# Reshaping a nanobody against a putative bacterial endonuclease

A tryptophan stood out on one helix of the target, a putative bacterial endonuclease, with side chains of the starting nanobody gathered around it. All structures and binding changes described here were computed predictions, not experimental observations.

Target sequence: MTYWVYILASKPGGTLYIGVTNNLVRRVYEHREGLADGFTKRYGIKTLVYFEAHESIAVALQREKNIKHWSREWKIDLIVAGNPDWRDLYEEIVR

Starting nanobody: EVQLVESGGGLVQPGGSLTLSCAASGFISRFLLLAWYRQAPGKKRELVAGVFKSGRTHYMDSVKGRFTISRDNAKNSVYLQMNSLRAEDTAVYYCAASRITPLNWLKEYWGQGTLVTVSS

The predicted pose of the binder on its target:
Amino acid sequence: MTYWVYILASKPGGTLYIGVTNNLVRRVYEHREGLADGFTKRYGIKTLVYFEAHESIAVALQREKNIKHWSREWKIDLIVAGNPDWRDLYEEIVR
Amino acid sequence: EVQLVESGGGLVQPGGSLTLSCAASGFISRFLLLAWYRQAPGKKRELVAGVFKSGRTHYMDSVKGRFTISRDNAKNSVYLQMNSLRAEDTAVYYCAASRITPLNWLKEYWGQGTLVTVSS
Repeated sequence: MTYWVYILASKPGGTLYIGVTNNLVRRVYEHREGLADGFTKRYGIKTLVYFEAHESIAVALQREKNIKHWSREWKIDLIVAGNPDWRDLYEEIVR
Repeated sequence: EVQLVESGGGLVQPGGSLTLSCAASGFISRFLLLAWYRQAPGKKRELVAGVFKSGRTHYMDSVKGRFTISRDNAKNSVYLQMNSLRAEDTAVYYCAASRITPLNWLKEYWGQGTLVTVSS
């Protein structure tokens, strides 16, 4: 089973949310449509800007925790390294 | 498969300098992040410095201004220049590299470490 660590942004350089899921497409869809209650809905954090796959839930959870504790600059550099234009990656995962 | 081998550790006096090297068996230009971590006895491993594929660098607060990370893609090597060393910098230093595969799997590679001792 695949586990995904992902980052949502409200806009380029905006508010970031780090999450983990076993169903990336469904989870991102829920955020995009405002179907996920809480922080991301409240602050309009809907754009998928980064994702990575893991085979182990334990590894994915630890990775998410580590990234959450990174400085904002480190999180942004992770995103920009693979997505310098802050493109919405949702189209790539639904193809 | 990528292997990382650290070198340059040793015993140094407070205020001294060391340069750590990390040689990779593969092309480092394709790594998302090249980093140095350290682990002191009885403490958790901590991120010391990193350089992203873009060339951007980051440092933990306690080493900022004293340590410099750099990369040499032609030599497949990453370096950590450590200046103004203090006793609290004593640790085993690890080189790490990460990349994203075409299927978005995160791959991390670690060296075996090199010991730095800062003591009078």

Numbering runs sequentially along each chain and follows no antibody scheme.

That tryptophan, Trp74, met the binder's Leu33 in CDR1, Leu47 in the framework, and Phe52 and His58 in CDR2. Meanwhile, CDR3 lay along a target strand running through Phe51 to His54. Each new design was made from the best one so far, called the baseline.

## R56H and N104R

Together, R56H and N104R greatly improved predicted binding over the starting nanobody. In CDR2, His56 traded arginine's salt bridge to the target's Asp77 for a hydrogen bond, adding packing against Glu73 and a backbone hydrogen bond to Trp74. In CDR3, Arg104 lost asparagine's hydrogen bond to the target's Phe51 backbone, kept its backbone pairing with Ala53 and gained a salt bridge to Glu92. Either substitution could explain the gain, and both entered the baseline.

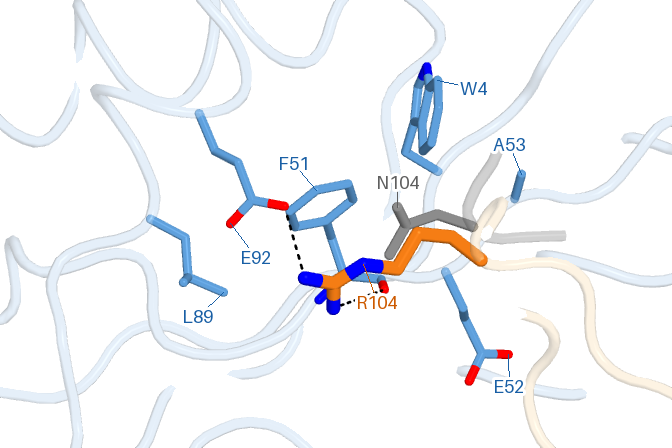
N104R, with the old side chain gray, the new one orange, and target residues including Phe51, Ala53 and Glu92 blue. Only one of the repeated predictions is pictured each time, with dashes for its possible hydrogen bonds; only those that persist from model to model count as bonds in the text.

## F52M

The F52M variant was predicted to be a better binder than the baseline. This CDR2 position still touched the target's Trp70, Trp74 and Asp77 but no longer reached Leu78. Flexible methionine may have fitted beside the tryptophans more comfortably than a rigid ring. Met52 was kept.

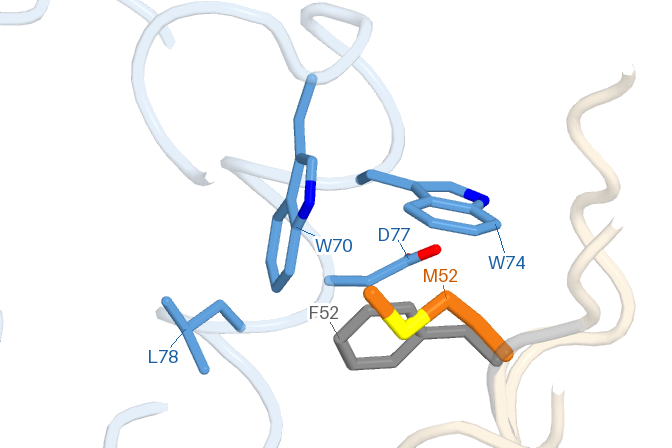
F52M beside the target's Trp70, Trp74, Asp77 and Leu78.

## L32V

Put simply, L32V made the modelled binder stick far less tightly. In the baseline, CDR1's Leu32 rested on the target's Leu78, while valine touched both Leu78 and Ala81. Those contacts did not explain the loss, though valine's shorter, beta-branched shape may have fitted poorly. Leu32 stayed.

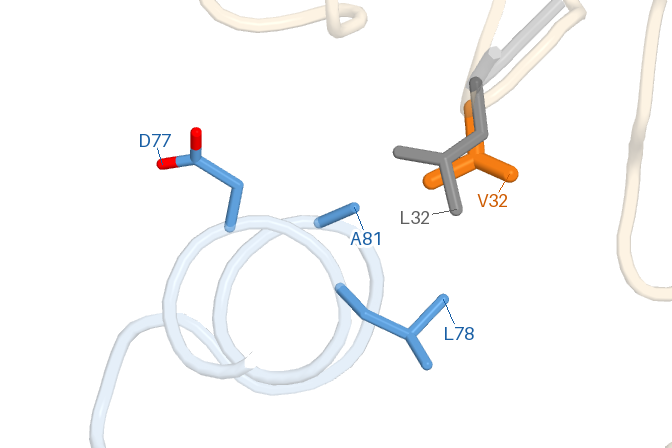
L32V near the target's Asp77, Leu78 and Ala81.

## M52F and K53R

With M52F and K53R, the predicted grip was much looser. Phe52 regained the target's Leu78, and Arg53 grazed Ala81 where lysine had made no lasting contact. Nearby, the binder's His56 lost its backbone hydrogen bond to Trp74. Undoing F52M probably contributed, although arginine's share was unknown. Neither was kept.

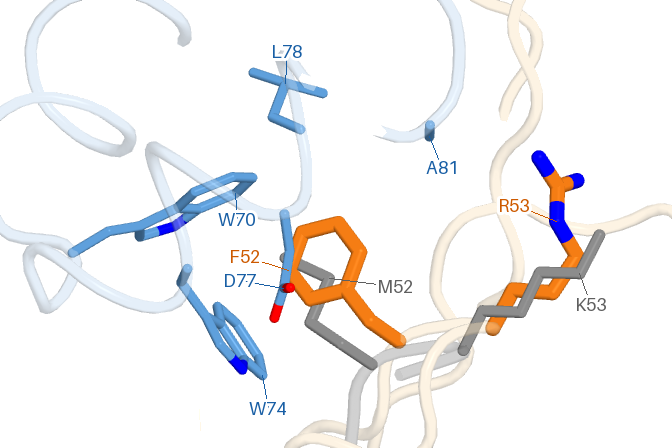
M52F and K53R with the target's Trp74, Leu78 and Ala81.

## L32F and T57Y

The L32F, T57Y mutant was expected to bind far less avidly than the baseline. Phenylalanine lay against the target's Leu78 as leucine had, and CDR2's Tyr57 only brushed Trp74, like threonine. Added bulk may have been awkward, but the contacts showed no cause. Both were dropped.

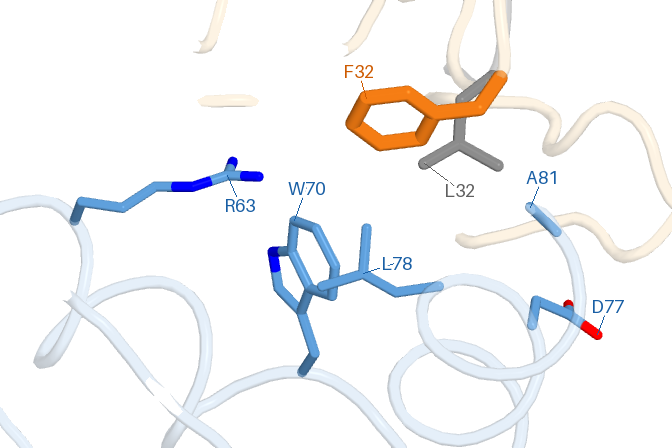
L32F near the target's Trp70, Leu78 and Ala81.

## H58W

The H58W form performed about on a par with the baseline in the predictions. Either ring packed against the target's Trp74, but the binder's Leu47 lost its own contact there. More aromatic surface brought no evident benefit, and His58 stayed.

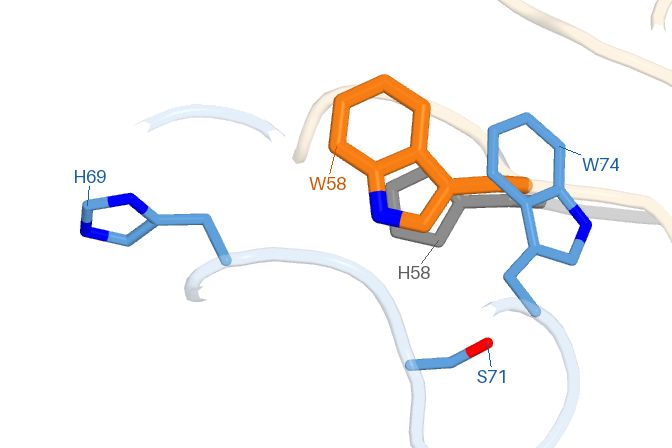
H58W beside the target's His69, Ser71 and Trp74.

## T57L and L106T

T57L with L106T sharply reduced predicted binding. Binder position 57 still only skimmed the target's Trp74. In CDR3, Thr106 exchanged leucine's packing against the target's His54 and Arg63 for a hydrogen bond to Glu52, plausibly a poor trade, though it was not tested alone. The baseline stood.

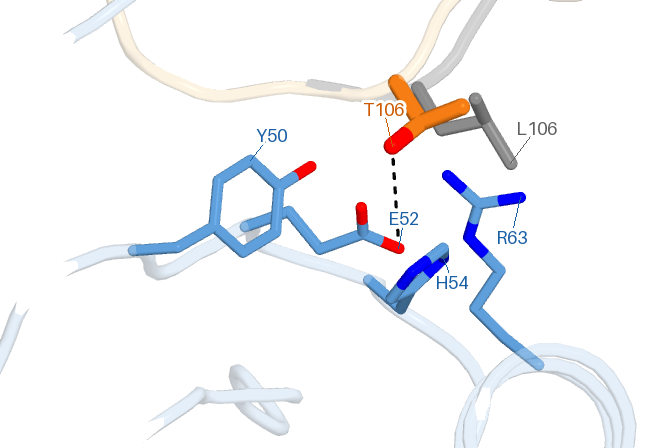
L106T among the target's Tyr50, Glu52, His54 and Arg63.

## L32F, G50I and L106D

The variant combining L32F, G50I and L106D was a far worse predicted binder and was discarded. It could not be placed reliably on the target, so its contacts were unknown. Isoleucine might have crowded the target's Trp74, which CDR2's Gly50 had just grazed, and aspartate was an unlikely replacement for Leu106's hydrophobic packing.

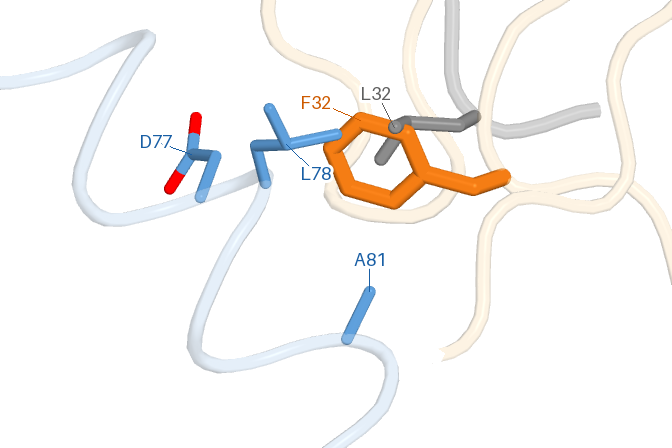
L32F with the target's Asp77, Leu78 and Ala81.

## H58K

H58K left the modelled binder sticking about as tightly as before. Lysine lay against the target's Trp74 as histidine had, suggesting that this contact did not require a ring. The baseline was unchanged.

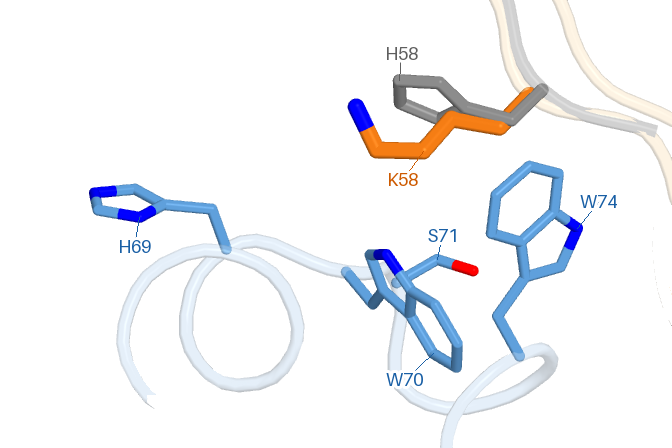
H58K near the target's Trp70, Ser71 and Trp74.

## L34V, H58Q and I100V

The predicted grip of the L34V, H58Q, I100V variant was tighter than before. Gln58 kept the contact with the target's Trp74, added Trp70, and hydrogen-bonded to Ser71's side chain and backbone, a natural role for an amide. CDR1's position 34 remained off the interface, and CDR3's position 100 stayed against the target's Tyr50. The binder's Leu32 and Leu33 also gained Ala81 and Trp70, respectively. Glutamine offered the likeliest explanation but was not isolated, and all three substitutions joined the baseline.

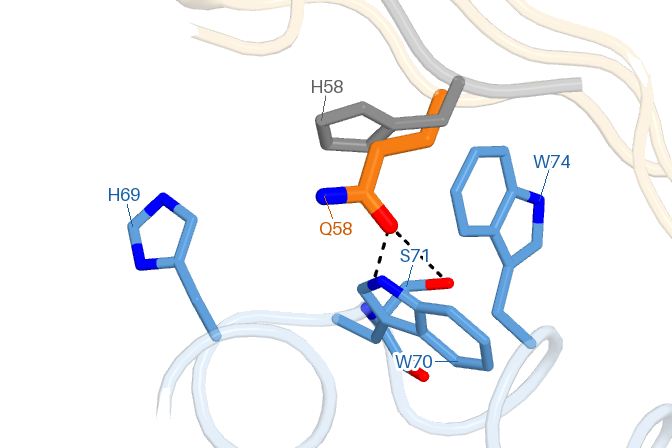
H58Q beside the target's Trp70, Ser71 and Trp74.

## S54T, R104G and L106V

The S54T, R104G, L106V mutant was expected to bind less avidly. CDR2's Thr54 kept serine's hydrogen bond to the target's Asp77 and added packing, while Val106 retained leucine's partners and added Glu52. Gly104 preserved the backbone pairing but lost the Phe51 contact and Glu92 salt bridge, which probably outweighed those additions. None was kept.

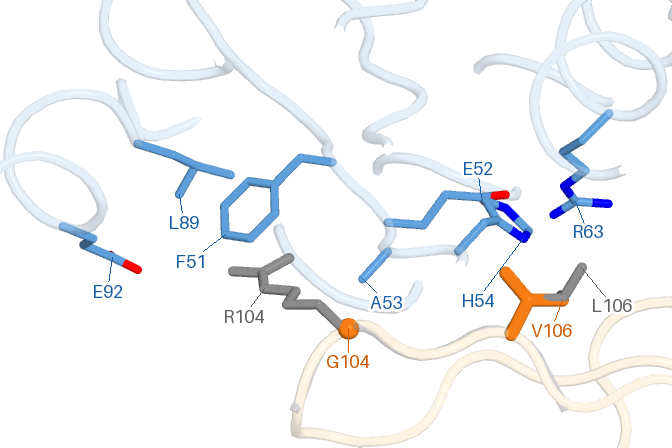
L106V and R104G with the target's Phe51, His54, Arg63 and Glu92.

## H56R, Q58H and W105R

The H56R, Q58H, W105R form was predicted to perform worse than the baseline. Arg56 formed a salt bridge with the target's Asp77 but stopped packing against it, and His58 lost Trp70 and Ser71. In CDR3, Arg105 replaced tryptophan's packing across the target's Ala53, His54 and Glu55 with a salt bridge to Glu55. The charge pairs apparently did not cover the losses, and the design was set aside.

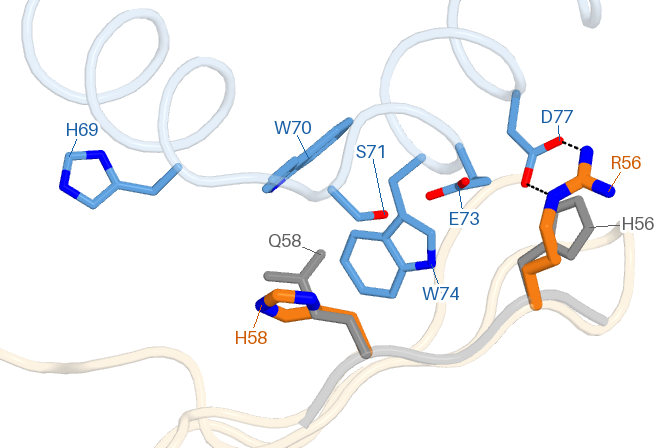
H56R and Q58H near the target's Ser71, Glu73, Trp74 and Asp77.

## H56R, V100I and W105R

Combining H56R, V100I and W105R did essentially nothing to predicted binding. The arginines again paired with the target's Asp77 and Glu55, this time also packing against Asp77 and Ala53. Ile100 merely brushed Tyr50 and nearby target residues, and the binder's Leu32 lost Ala81. Compared with the previous design, this hinted that keeping Gln58 mattered, although position 100 differed too. The baseline remained.

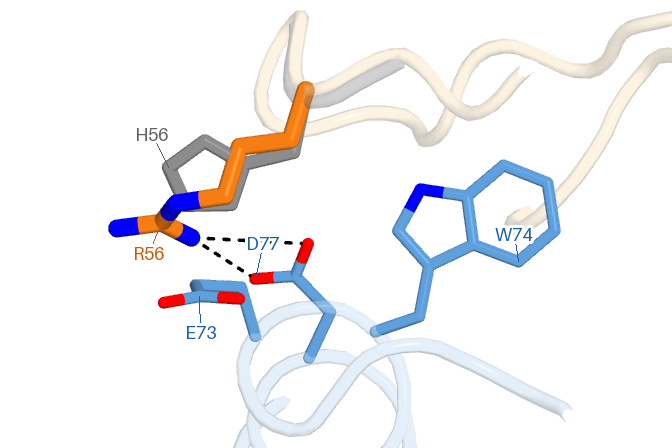
H56R beside the target's Glu73, Trp74 and Asp77.

## R104L and L106K

The R104L, L106K variant was computed to be a much worse binder. Leu104 still touched the target's Phe51 but lost the Ala53 backbone pairing and Glu92 salt bridge. Lys106 left the target's His54 and put a positive charge beside Arg63, probably causing repulsion. Between them, the binder's Trp105 lost His54 and Glu55. Both substitutions were rejected.

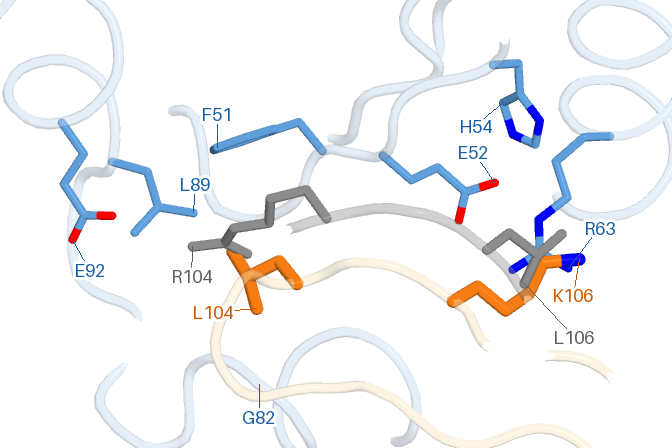
R104L and L106K with the target's Phe51, His54, Arg63 and Glu92.

## V51I

With V51I, the binder was predicted to stick much as before. Either side chain at this CDR2 position scarcely met the target's Trp74, which may explain the indifference, although the binder's Leu32 lost Ala81. Val51 stayed.

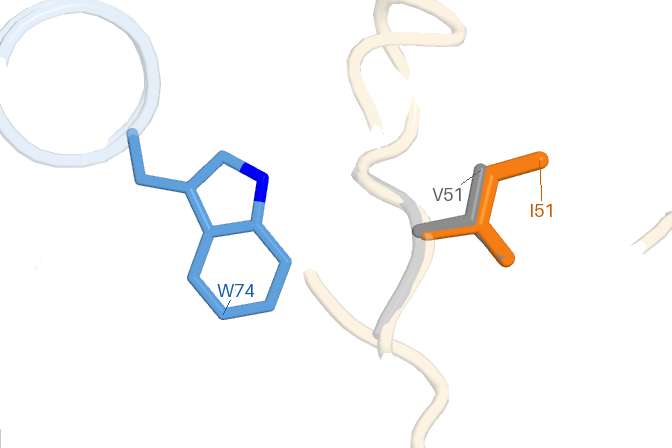
V51I near the target's Trp74.

## L32N, L33Y and V100M

The modelled grip with L32N, L33Y and V100M was far looser. Asn32 let go of the target's Leu78 and Ala81, Tyr33 kept Trp70 but lost Trp74, and Met100 reached Glu52 as well as Tyr50. Contacts shifted elsewhere too: despite some gains, the binder's Leu47 lost Trp74, Met52 lost Trp70 and Arg104 lost its salt bridge. Disrupted hydrophobic packing in CDR1 was a plausible cause. The baseline held.

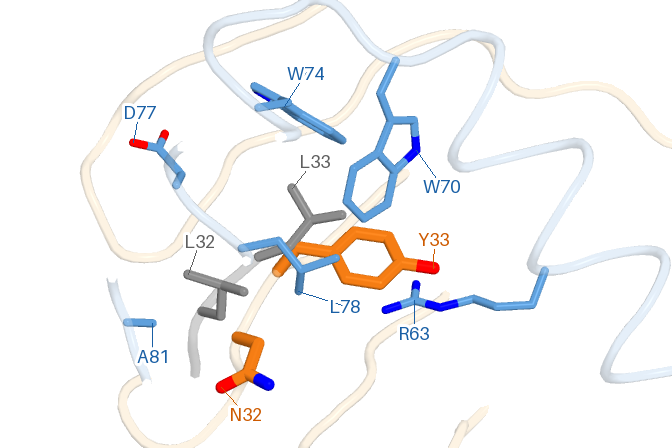
L33Y and L32N among the target's Trp70, Trp74, Leu78 and Ala81.

## L32Q and Q58H

The L32Q, Q58H mutant was expected to bind less avidly than the baseline. Gln32 swapped packing against the target's Leu78 and Ala81 for a hydrogen bond to Asp77's backbone, while His58 kept only Trp74 and lost the bonds to Ser71. Either loss could have mattered, and neither substitution was kept.

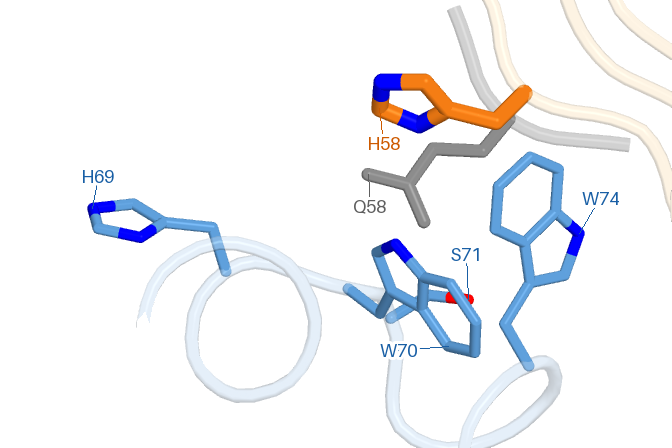
Q58H beside the target's Trp70, Ser71 and Trp74.

## What this target wants from a binder

The best design carried L34V, F52M, R56H, H58Q, I100V and N104R, and was predicted to bind far better than the starting nanobody, with a confidently modelled interface.

Final sequence: EVQLVESGGGLVQPGGSLTLSCAASGFISRFLLVAWYRQAPGKKRELVAGVMKSGHTQYMDSVKGRFTISRDNAKNSVYLQMNSLRAEDTAVYYCAASRVTPLRWLKEYWGQGTLVTVSS

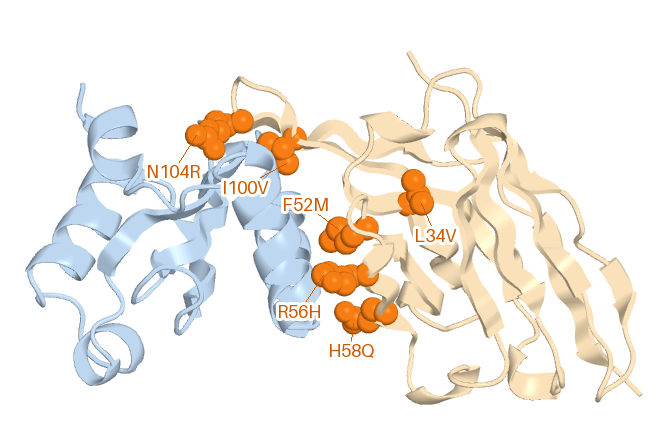
The whole final complex, with the target pale blue, the binder pale orange and side chains that differ from the start as orange spheres.

Around the target's Trp70, Trp74 and Leu78, the predictions favored nonaromatic, hydrophobic side chains: the binder's Leu32, Leu33, Leu47 and Met52. F52M was the only improvement isolated by a single substitution. Beside that patch, they favored hydrogen-bonding partners, with the binder's Ser54 and His56 engaging Asp77 and Gln58 engaging Ser71.

Along the target's strand, the favored CDR3 placed Val100 on Tyr50 and combined backbone pairing with a positive Arg104 reaching Glu92. Trp105 and Leu106 supplied packing around the target's His54, although arginines at binder positions 56 and 105 were tolerated in one combination.

The predictions argued against replacing the binder's Leu32, removing Arg104, or putting polar or charged residues at position 106, though only L32V showed this in isolation. Designs that gained a hydrogen bond at the expense of a leucine's packing fared worse.